# Questions at a Beta-Sheet Surface: A Minibinder on a DUF1579 Domain

What does the binder have to cover? Mostly the exposed face of a beta-sheet, where aromatic and aliphatic side chains lie beside open strand backbone, with polar loops and a few acidic residues around them. The target is a DUF1579 domain-containing protein from bacteria, and the binder is a 92-residue helical minibinder. Everything here is computed, not measured: the complexes are predicted structures, and each verdict on binding rests on how those predicted interfaces score.

Target sequence: MTRILLITLLLIGAAMAQEPPVTTAVVPVTAAASDSLNPHLLPFKPYLNRTWKGTFAQEPGQALVTDISRWERILNGQAIRMTHSVDEGVYGGETILFWDPSLGSLVYYYFTTAGFFTHGTMSFNGDKWVAHEMVENNANGITEVRSTSEFLPDGTMQSVAEFLQNGQWVHGHTIRYVESPGSPLIFK

Starting binder sequence: GEEAKRLLEALFRLFDELEEMDPEEAEEVFEEVLSEEELEEILEELRNIPMSEEEREEALEKFSEYAKHYAHRNPKLHLVFARAYNAVIENQ

The predicted pose of the binder on its target:
Amino acid sequence: MTRILLITLLLIGAAMAQEPPVTTAVVPVTAAASDSLNPHLLPFKPYLNRTWKGTFAQEPGQALVTDISRWERILNGQAIRMTHSVDEGVYGGETILFWDPSLGSLVYYYFTTAGFFTHGTMSFNGDKWVAHEMVENNANGITEVRSTSEFLPDGTMQSVAEFLQNGQWVHGHTIRYVESPGSPLIFK
Amino acid sequence: GEEAKRLLEALFRLFDELEEMDPEEAEEVFEEVLSEEELEEILEELRNIPMSEEEREEALEKFSEYAKHYAHRNPKLHLVFARAYNAVIENQ
């Protein structure tokens, strides 16, 4: 049902930018060190240093759950850190995303306020990106989860979660995020 | 203490049983067993009940396992256990 929603919440980007935001007048002879990224991370460049907000209701009549997420360039551009907090620190975490040349894939580690971590891979599929996580087997037969994210023309980002159960991909859920400048990332 | 031990043993027994169920069934049973008000009372008790270091370590480990288990399977239960973990962390 769930699941990759938490990883998906970390993987938002700014909607509407089809390419890196090169609208600033960049002097061609200088590359800003603070702006450079490993080539495999370049698709995320337009979305860095922006803040995103998603809301959803867990049950009819319950208060909405709000997630705030922000992405940053780290490690001289060799990685991206994606930080999120649900309801001002009720839950949250940080993901480090980087290129692993030995696998030929983007990989991530996601560390949480609930004392656990997960890891997986990420790939691009056209103008969408897909995060995959291997899940330890259990009685329900769920062995892998994935989320597919895309930017929508209206400036939002949509993520669709699916899980692999008994050899079949089953739809989980869909969530939308809007850019929310100035929303603070708050942890306890 | 013995109060904390009894509370934790009761909670672990219930939650270990829920882990064996389909996540949708587990959510339904959880809601049948605990009202929202009872859950808030349990979380407040976890924040305040005196715990030995051993009790604390076990609670953190178990609630982290439960939160991780439901992270992909059920958002409501996931957040319940994330809150329980945090309540134990706040019990300083």

How does the starting design sit there? Binder helices 4 and 5 do most of the work. A67, K68 and H78 lie against target F116, while H78, L79 and A82 line target Y91. Binder S64, K68 and N86 reach strand backbone through their side chains. At the edge, binder K76 pairs with target E59, which also has binder E27 and E31 nearby. Each trial below makes one replacement in the reference, meaning the best design so far.

## 1. S64->D

Can an acidic side chain stand in for the small hydroxyl of S64? In helix 4 of the starting design, that serine's side chain hydrogen-bonds to the backbone of target A114, G115 and F116.

Predicted binding is sharply reduced, and the reference stays as it was. The model finds no placement it trusts, so no new contacts can be read. A likely reason is that aspartate is larger than serine and brings a negative charge to a spot that had held a small neutral group.

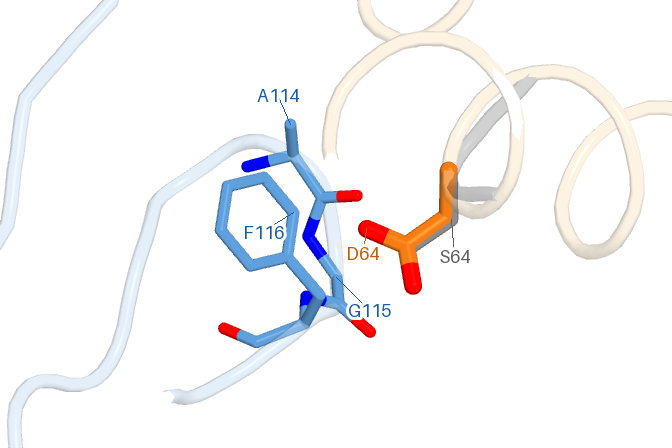
S64->D laid onto the earlier design's pose, near target A114, G115 and F116; the old side chain is gray, the new one orange and the target's residues blue. Dashes in these pictures mark polar contacts in a single prediction; the discussion ignores those that don't recur across predictions.

## 2. A67->D

What if the acid goes one helical turn further along? A67, also in helix 4, rests its small methyl group against the ring of target F116.

This replacement falls far behind in the prediction, so A67 remains. Again the binder has no reliable modelled position, and the contacts of D67 are unknown. The probable problem is polarity: a charged group is a poor partner for an aromatic ring that alanine could simply lie against.

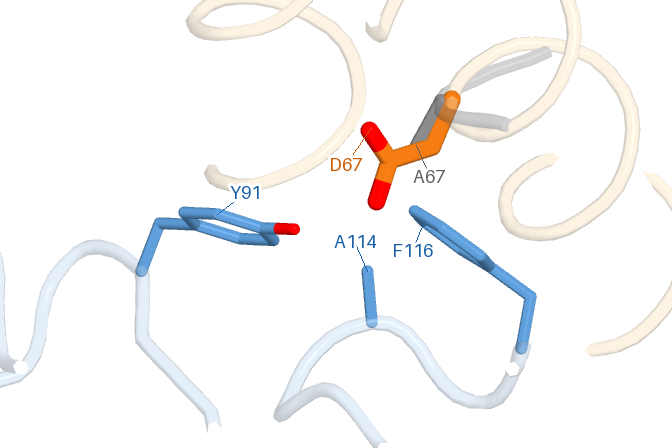
A67->D laid onto the earlier design's pose, with target Y91, A114 and F116.

## 3. E31->R

Does it matter that E31, in helix 2, sits near a target residue of the same charge? Its neighbor is target E59, and this replacement turns the binder's side from negative to positive.

Predicted binding is essentially unchanged, and the reference keeps E31. The new arginine does form a salt bridge with E59, as its charge would suggest. That the swap brings no visible gain may mean this edge contributes little to the predicted interface.

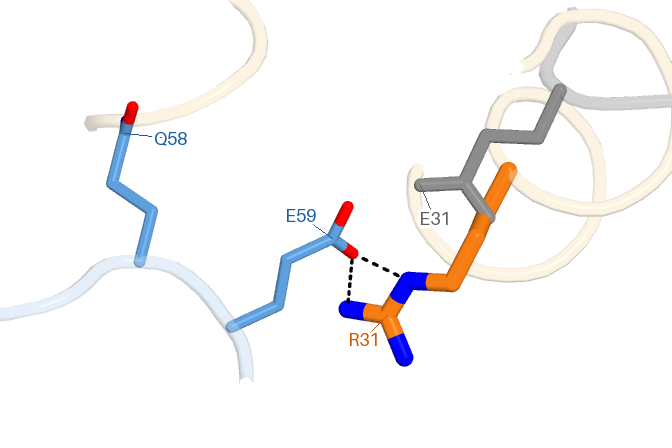
E31->R beside target Q58 and E59.

## 4. A71->K

Is there use for a long, positively charged side chain at position 71? The alanine there, in helix 4, makes only slight contact with target F116.

Predicted binding is improved, and K71 is carried forward into the reference. The lysine lies along target Y110, F116 and T118 and forms a salt bridge with target E133. Its length and charge plausibly explain the gain, since alanine could offer neither. One contact disappears elsewhere, the backbone hydrogen bond from binder M21 to target N140.

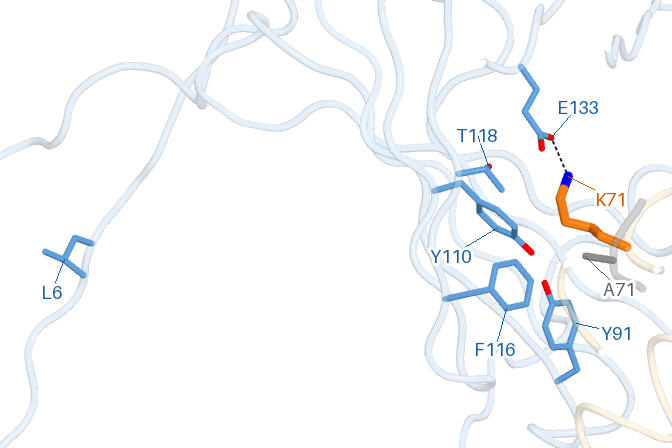
A71->K with target L6, Y91, Y110, F116, T118 and E133.

## 5. K68->E

What does reversing the charge at K68 do? This helix 4 lysine lies against target F116, and its side chain hydrogen-bonds to the backbone of F117.

The variant comes out far behind in the prediction, and K68 stays. No dependable pose emerges, so what E68 would touch cannot be said. Glutamate is shorter than lysine and opposite in charge, and probably cannot fill the same role.

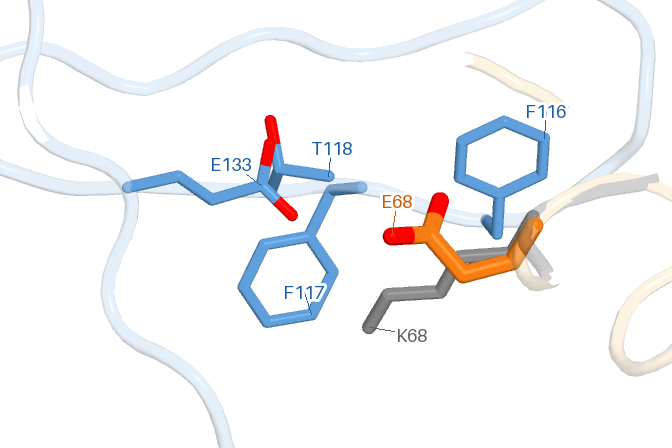
K68->E laid onto the earlier design's pose, with target F116, F117, T118 and E133.

## 6. K68->W

Could a large aromatic ring do the job of K68 instead? The lysine's contacts in the reference are the same: the ring of target F116 and the backbone of F117.

Here too, predicted binding drops sharply, and the reference is kept. The model is unsure where the binder sits, which leaves W68 without readable contacts. Tryptophan might have suited F116, but it is bulky and lacks lysine's charge and flexibility. Since glutamate and tryptophan share little except not being lysine, the site seems to call for something close to the original.

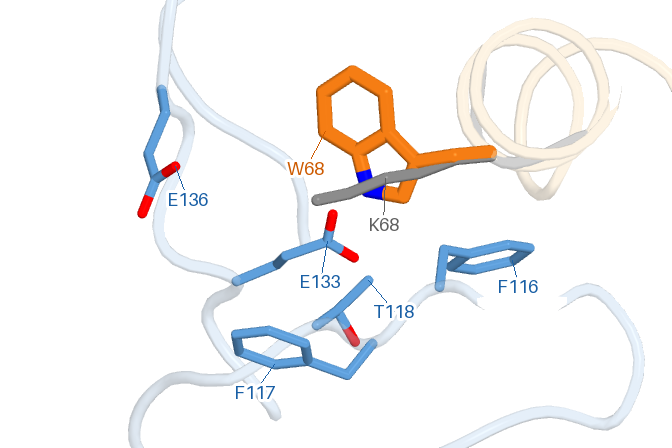
K68->W laid onto the earlier design's pose, with target F116, F117, T118, E133 and E136.

## 7. A82->F

Would a ring at position 82 make more of target Y91? The alanine in helix 5 already touches that tyrosine, though with very little surface.

Predicted binding is greatly reduced, so A82 remains in the reference. With no trustworthy pose, the contacts of F82 stay unknown. Size is the likeliest obstacle: phenylalanine needs far more room than alanine, and the helix may lie too close to the target to provide it.

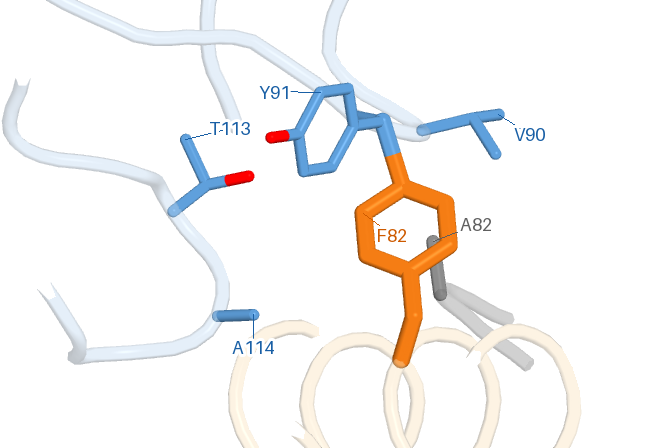
A82->F with target V90, Y91, T113 and A114.

## 8. A82->Y

And if the ring at position 82 carries a hydroxyl? The replacement again starts from alanine, tucked against target Y91.

It lands far behind the reference, which does not change. The prediction once more fails to settle on a position for the binder. Tyrosine is as bulky as phenylalanine but more polar, so the shared result fits a limit on size better than a dislike of greasy side chains.

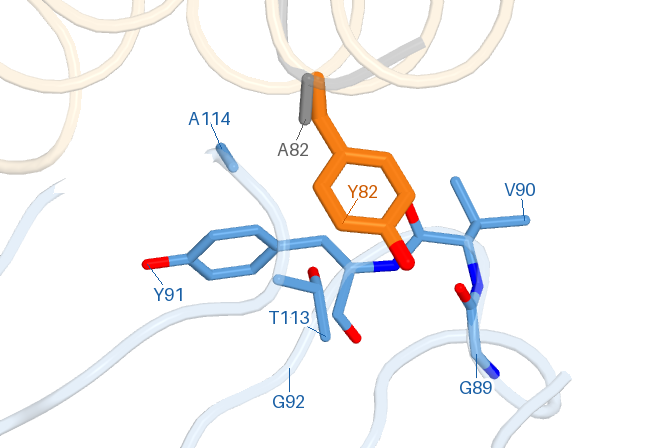
A82->Y laid onto the earlier design's pose, with target G89, V90, Y91, G92, T113 and A114.

## 9. R73->M

Does position 73 need its charge? R73, near the end of helix 4, lies against target I142 and forms no salt bridge there.

The replacement comes out ahead in the prediction, and M73 joins K71 in the reference. Methionine still covers I142, adds contact with target R3, and makes a backbone hydrogen bond to R3. An uncharged, flexible side chain plausibly suits I142 better. Other contacts move as well: M21 regains its backbone hydrogen bond to target N140, while K76 loses its salt bridge with E59.

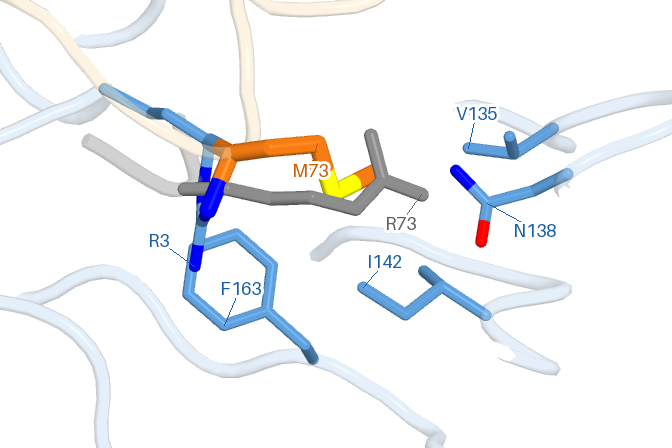
R73->M with target R3, V135, N138, I142 and F163.

## 10. P75->L

What can leucine reach from the start of helix 5? The proline at position 75 touches target T2 and R3.

Predicted binding is improved again, and L75 enters the reference beside K71 and M73. The leucine leaves T2 and R3 for target F56, H173 and I175. A greasy side chain meeting F56 and I175 is a sensible source of the gain, though perhaps not the only one. Binder E19 also gains a backbone hydrogen bond to target N140, and binder H72 now hydrogen-bonds to S147 and touches A161.

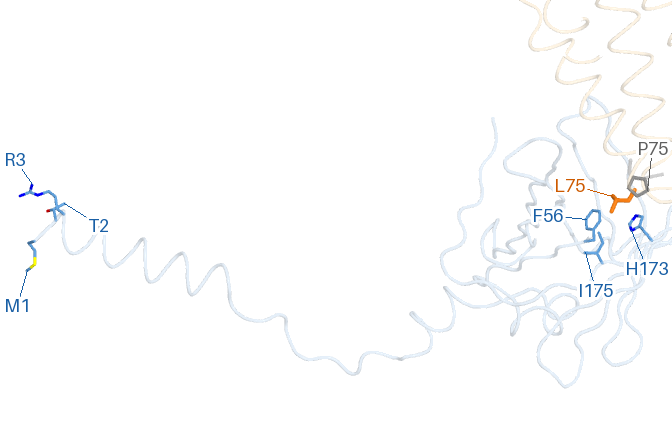
P75->L with target M1, T2, R3, F56, H173 and I175.

## 11. H78->L

Is H78 valued for its shape alone, or for its polarity too? In the current reference this helix 5 histidine both lies against target Y91 and hydrogen-bonds to it.

The leucine variant falls far behind in the prediction, and H78 stays. L78 still touches Y91 but cannot make the hydrogen bond, which is a likely part of the loss. The whole binder also shifts: H72 gives up S147 and A161, and M73 gives up F163, so the damage is not confined to one side chain.

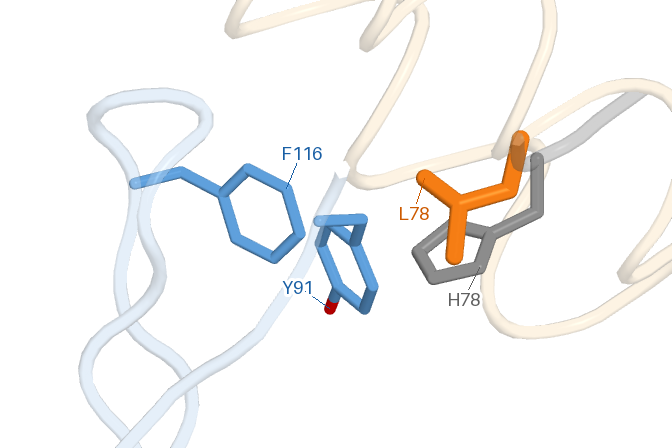
H78->L with target Y91 and F116.

## 12. D22->N

Does the loop residue D22 need its negative charge? It hydrogen-bonds to target Q165, and asparagine has nearly the same shape without the charge.

Predicted binding is unchanged within what the model can distinguish, so D22 is kept. N22 holds the bond to Q165 and adds a backbone hydrogen bond to target N140. Q165 is itself neutral, which may be why the charge hardly counts.

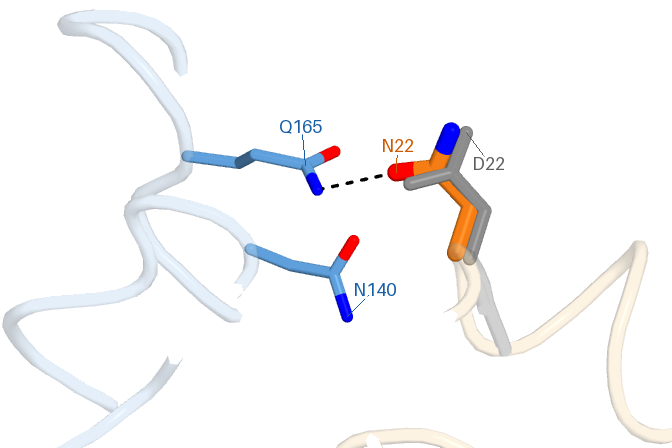
D22->N with target N140 and Q165.

## 13. K76->R

Can one positive side chain replace another at position 76? K76, in helix 5, lies along target Q58 and forms a salt bridge with E59.

The two designs are nearly level in the prediction, and the reference keeps its lysine. Yet the contacts do change: R76 loses both partners and only grazes target Q62, while binder L79 picks up F56. Perhaps that new contact offsets the loss, or perhaps the salt bridge was worth little to begin with.

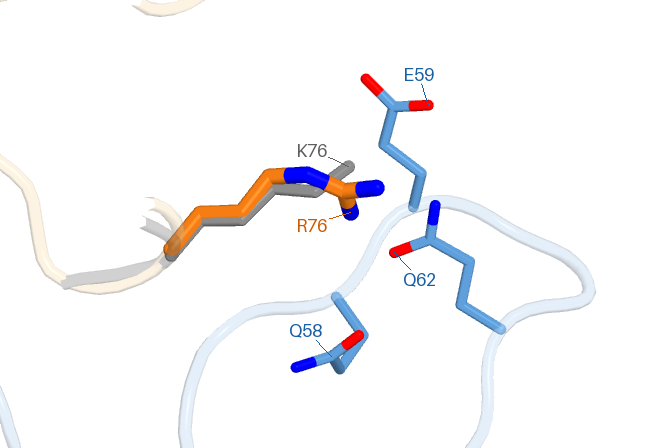
K76->R with target Q58, E59 and Q62.

## 14. R83->W

Would a broad aromatic side chain cover target V90 better than R83 does? The arginine, in helix 5, lies against that valine.

Predicted binding is reduced, and R83 remains. Instead of spreading over V90, W83 scarcely meets it. Contacts elsewhere fade too, K76 with Q58 and L79 with target V86. Tryptophan's rigid bulk may fit poorly here, where a flexible chain could adapt.

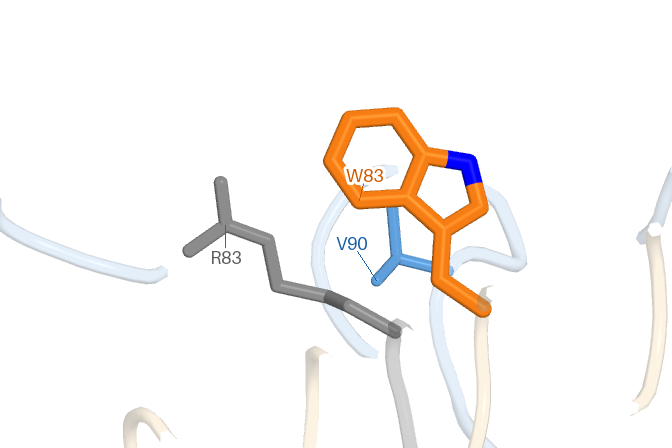
R83->W with target V90.

## 15. E31->F

What if position 31 loses its charge altogether? E31 still sits near target E59, like charge facing like, and phenylalanine is neutral and greasy.

Predicted binding holds about level, and the reference does not change. F31 finds no lasting partner on the target. Arginine gained a salt bridge here and phenylalanine gained nothing, yet neither moved the prediction, which suggests that this position matters little.

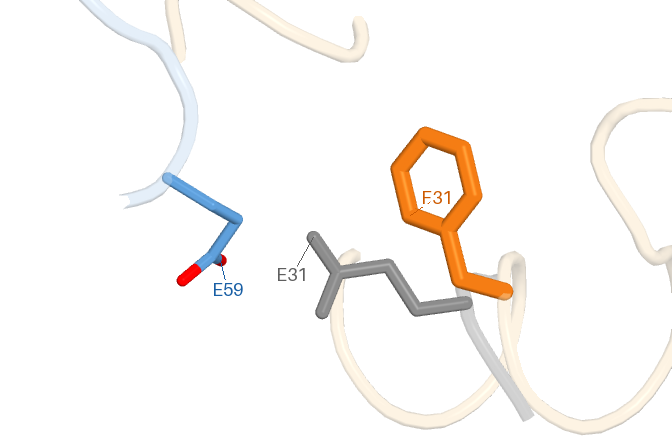
E31->F with target E59.

## What does this target want from a binder?

The overall best is the design from trial 10, which carries A71->K, R73->M and P75->L. It is predicted to bind far better than the starting design.

Final binder sequence: GEEAKRLLEALFRLFDELEEMDPEEAEEVFEEVLSEEELEEILEELRNIPMSEEEREEALEKFSEYAKHYKHMNLKLHLVFARAYNAVIENQ

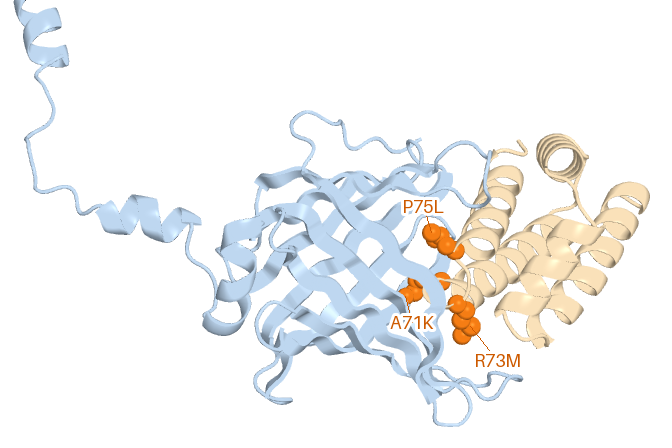
The whole final complex, with the target pale blue, the binder pale orange, and the side chains that differ from the start shown as orange spheres.

Which positions carry the interface? The predictions favor a tightly fitted core on helices 4 and 5. They favor small side chains at 64, 67 and 82: serine to bond with strand backbone, and alanine against F116 and Y91. Position 68 favors lysine, and 78 favors a histidine that can both touch Y91 and hydrogen-bond to it.

Where is there room to gain? Around that core, the predictions favor matching each side chain to its neighbors: a long positive one at 71, between aromatic residues and E133, and uncharged, flexible or greasy ones at 73 and 75, facing I142, F56 and I175. Contacts elsewhere shifted along with these replacements, so the local chemistry may not be the full explanation.

What is best avoided? Acids at 64, 67 and 68, large rings at 68, 82 and 83, and leucine at 78. Charge adjustments near E59, at 31 and 76, made no clear difference, so the predictions give little reason to spend effort there.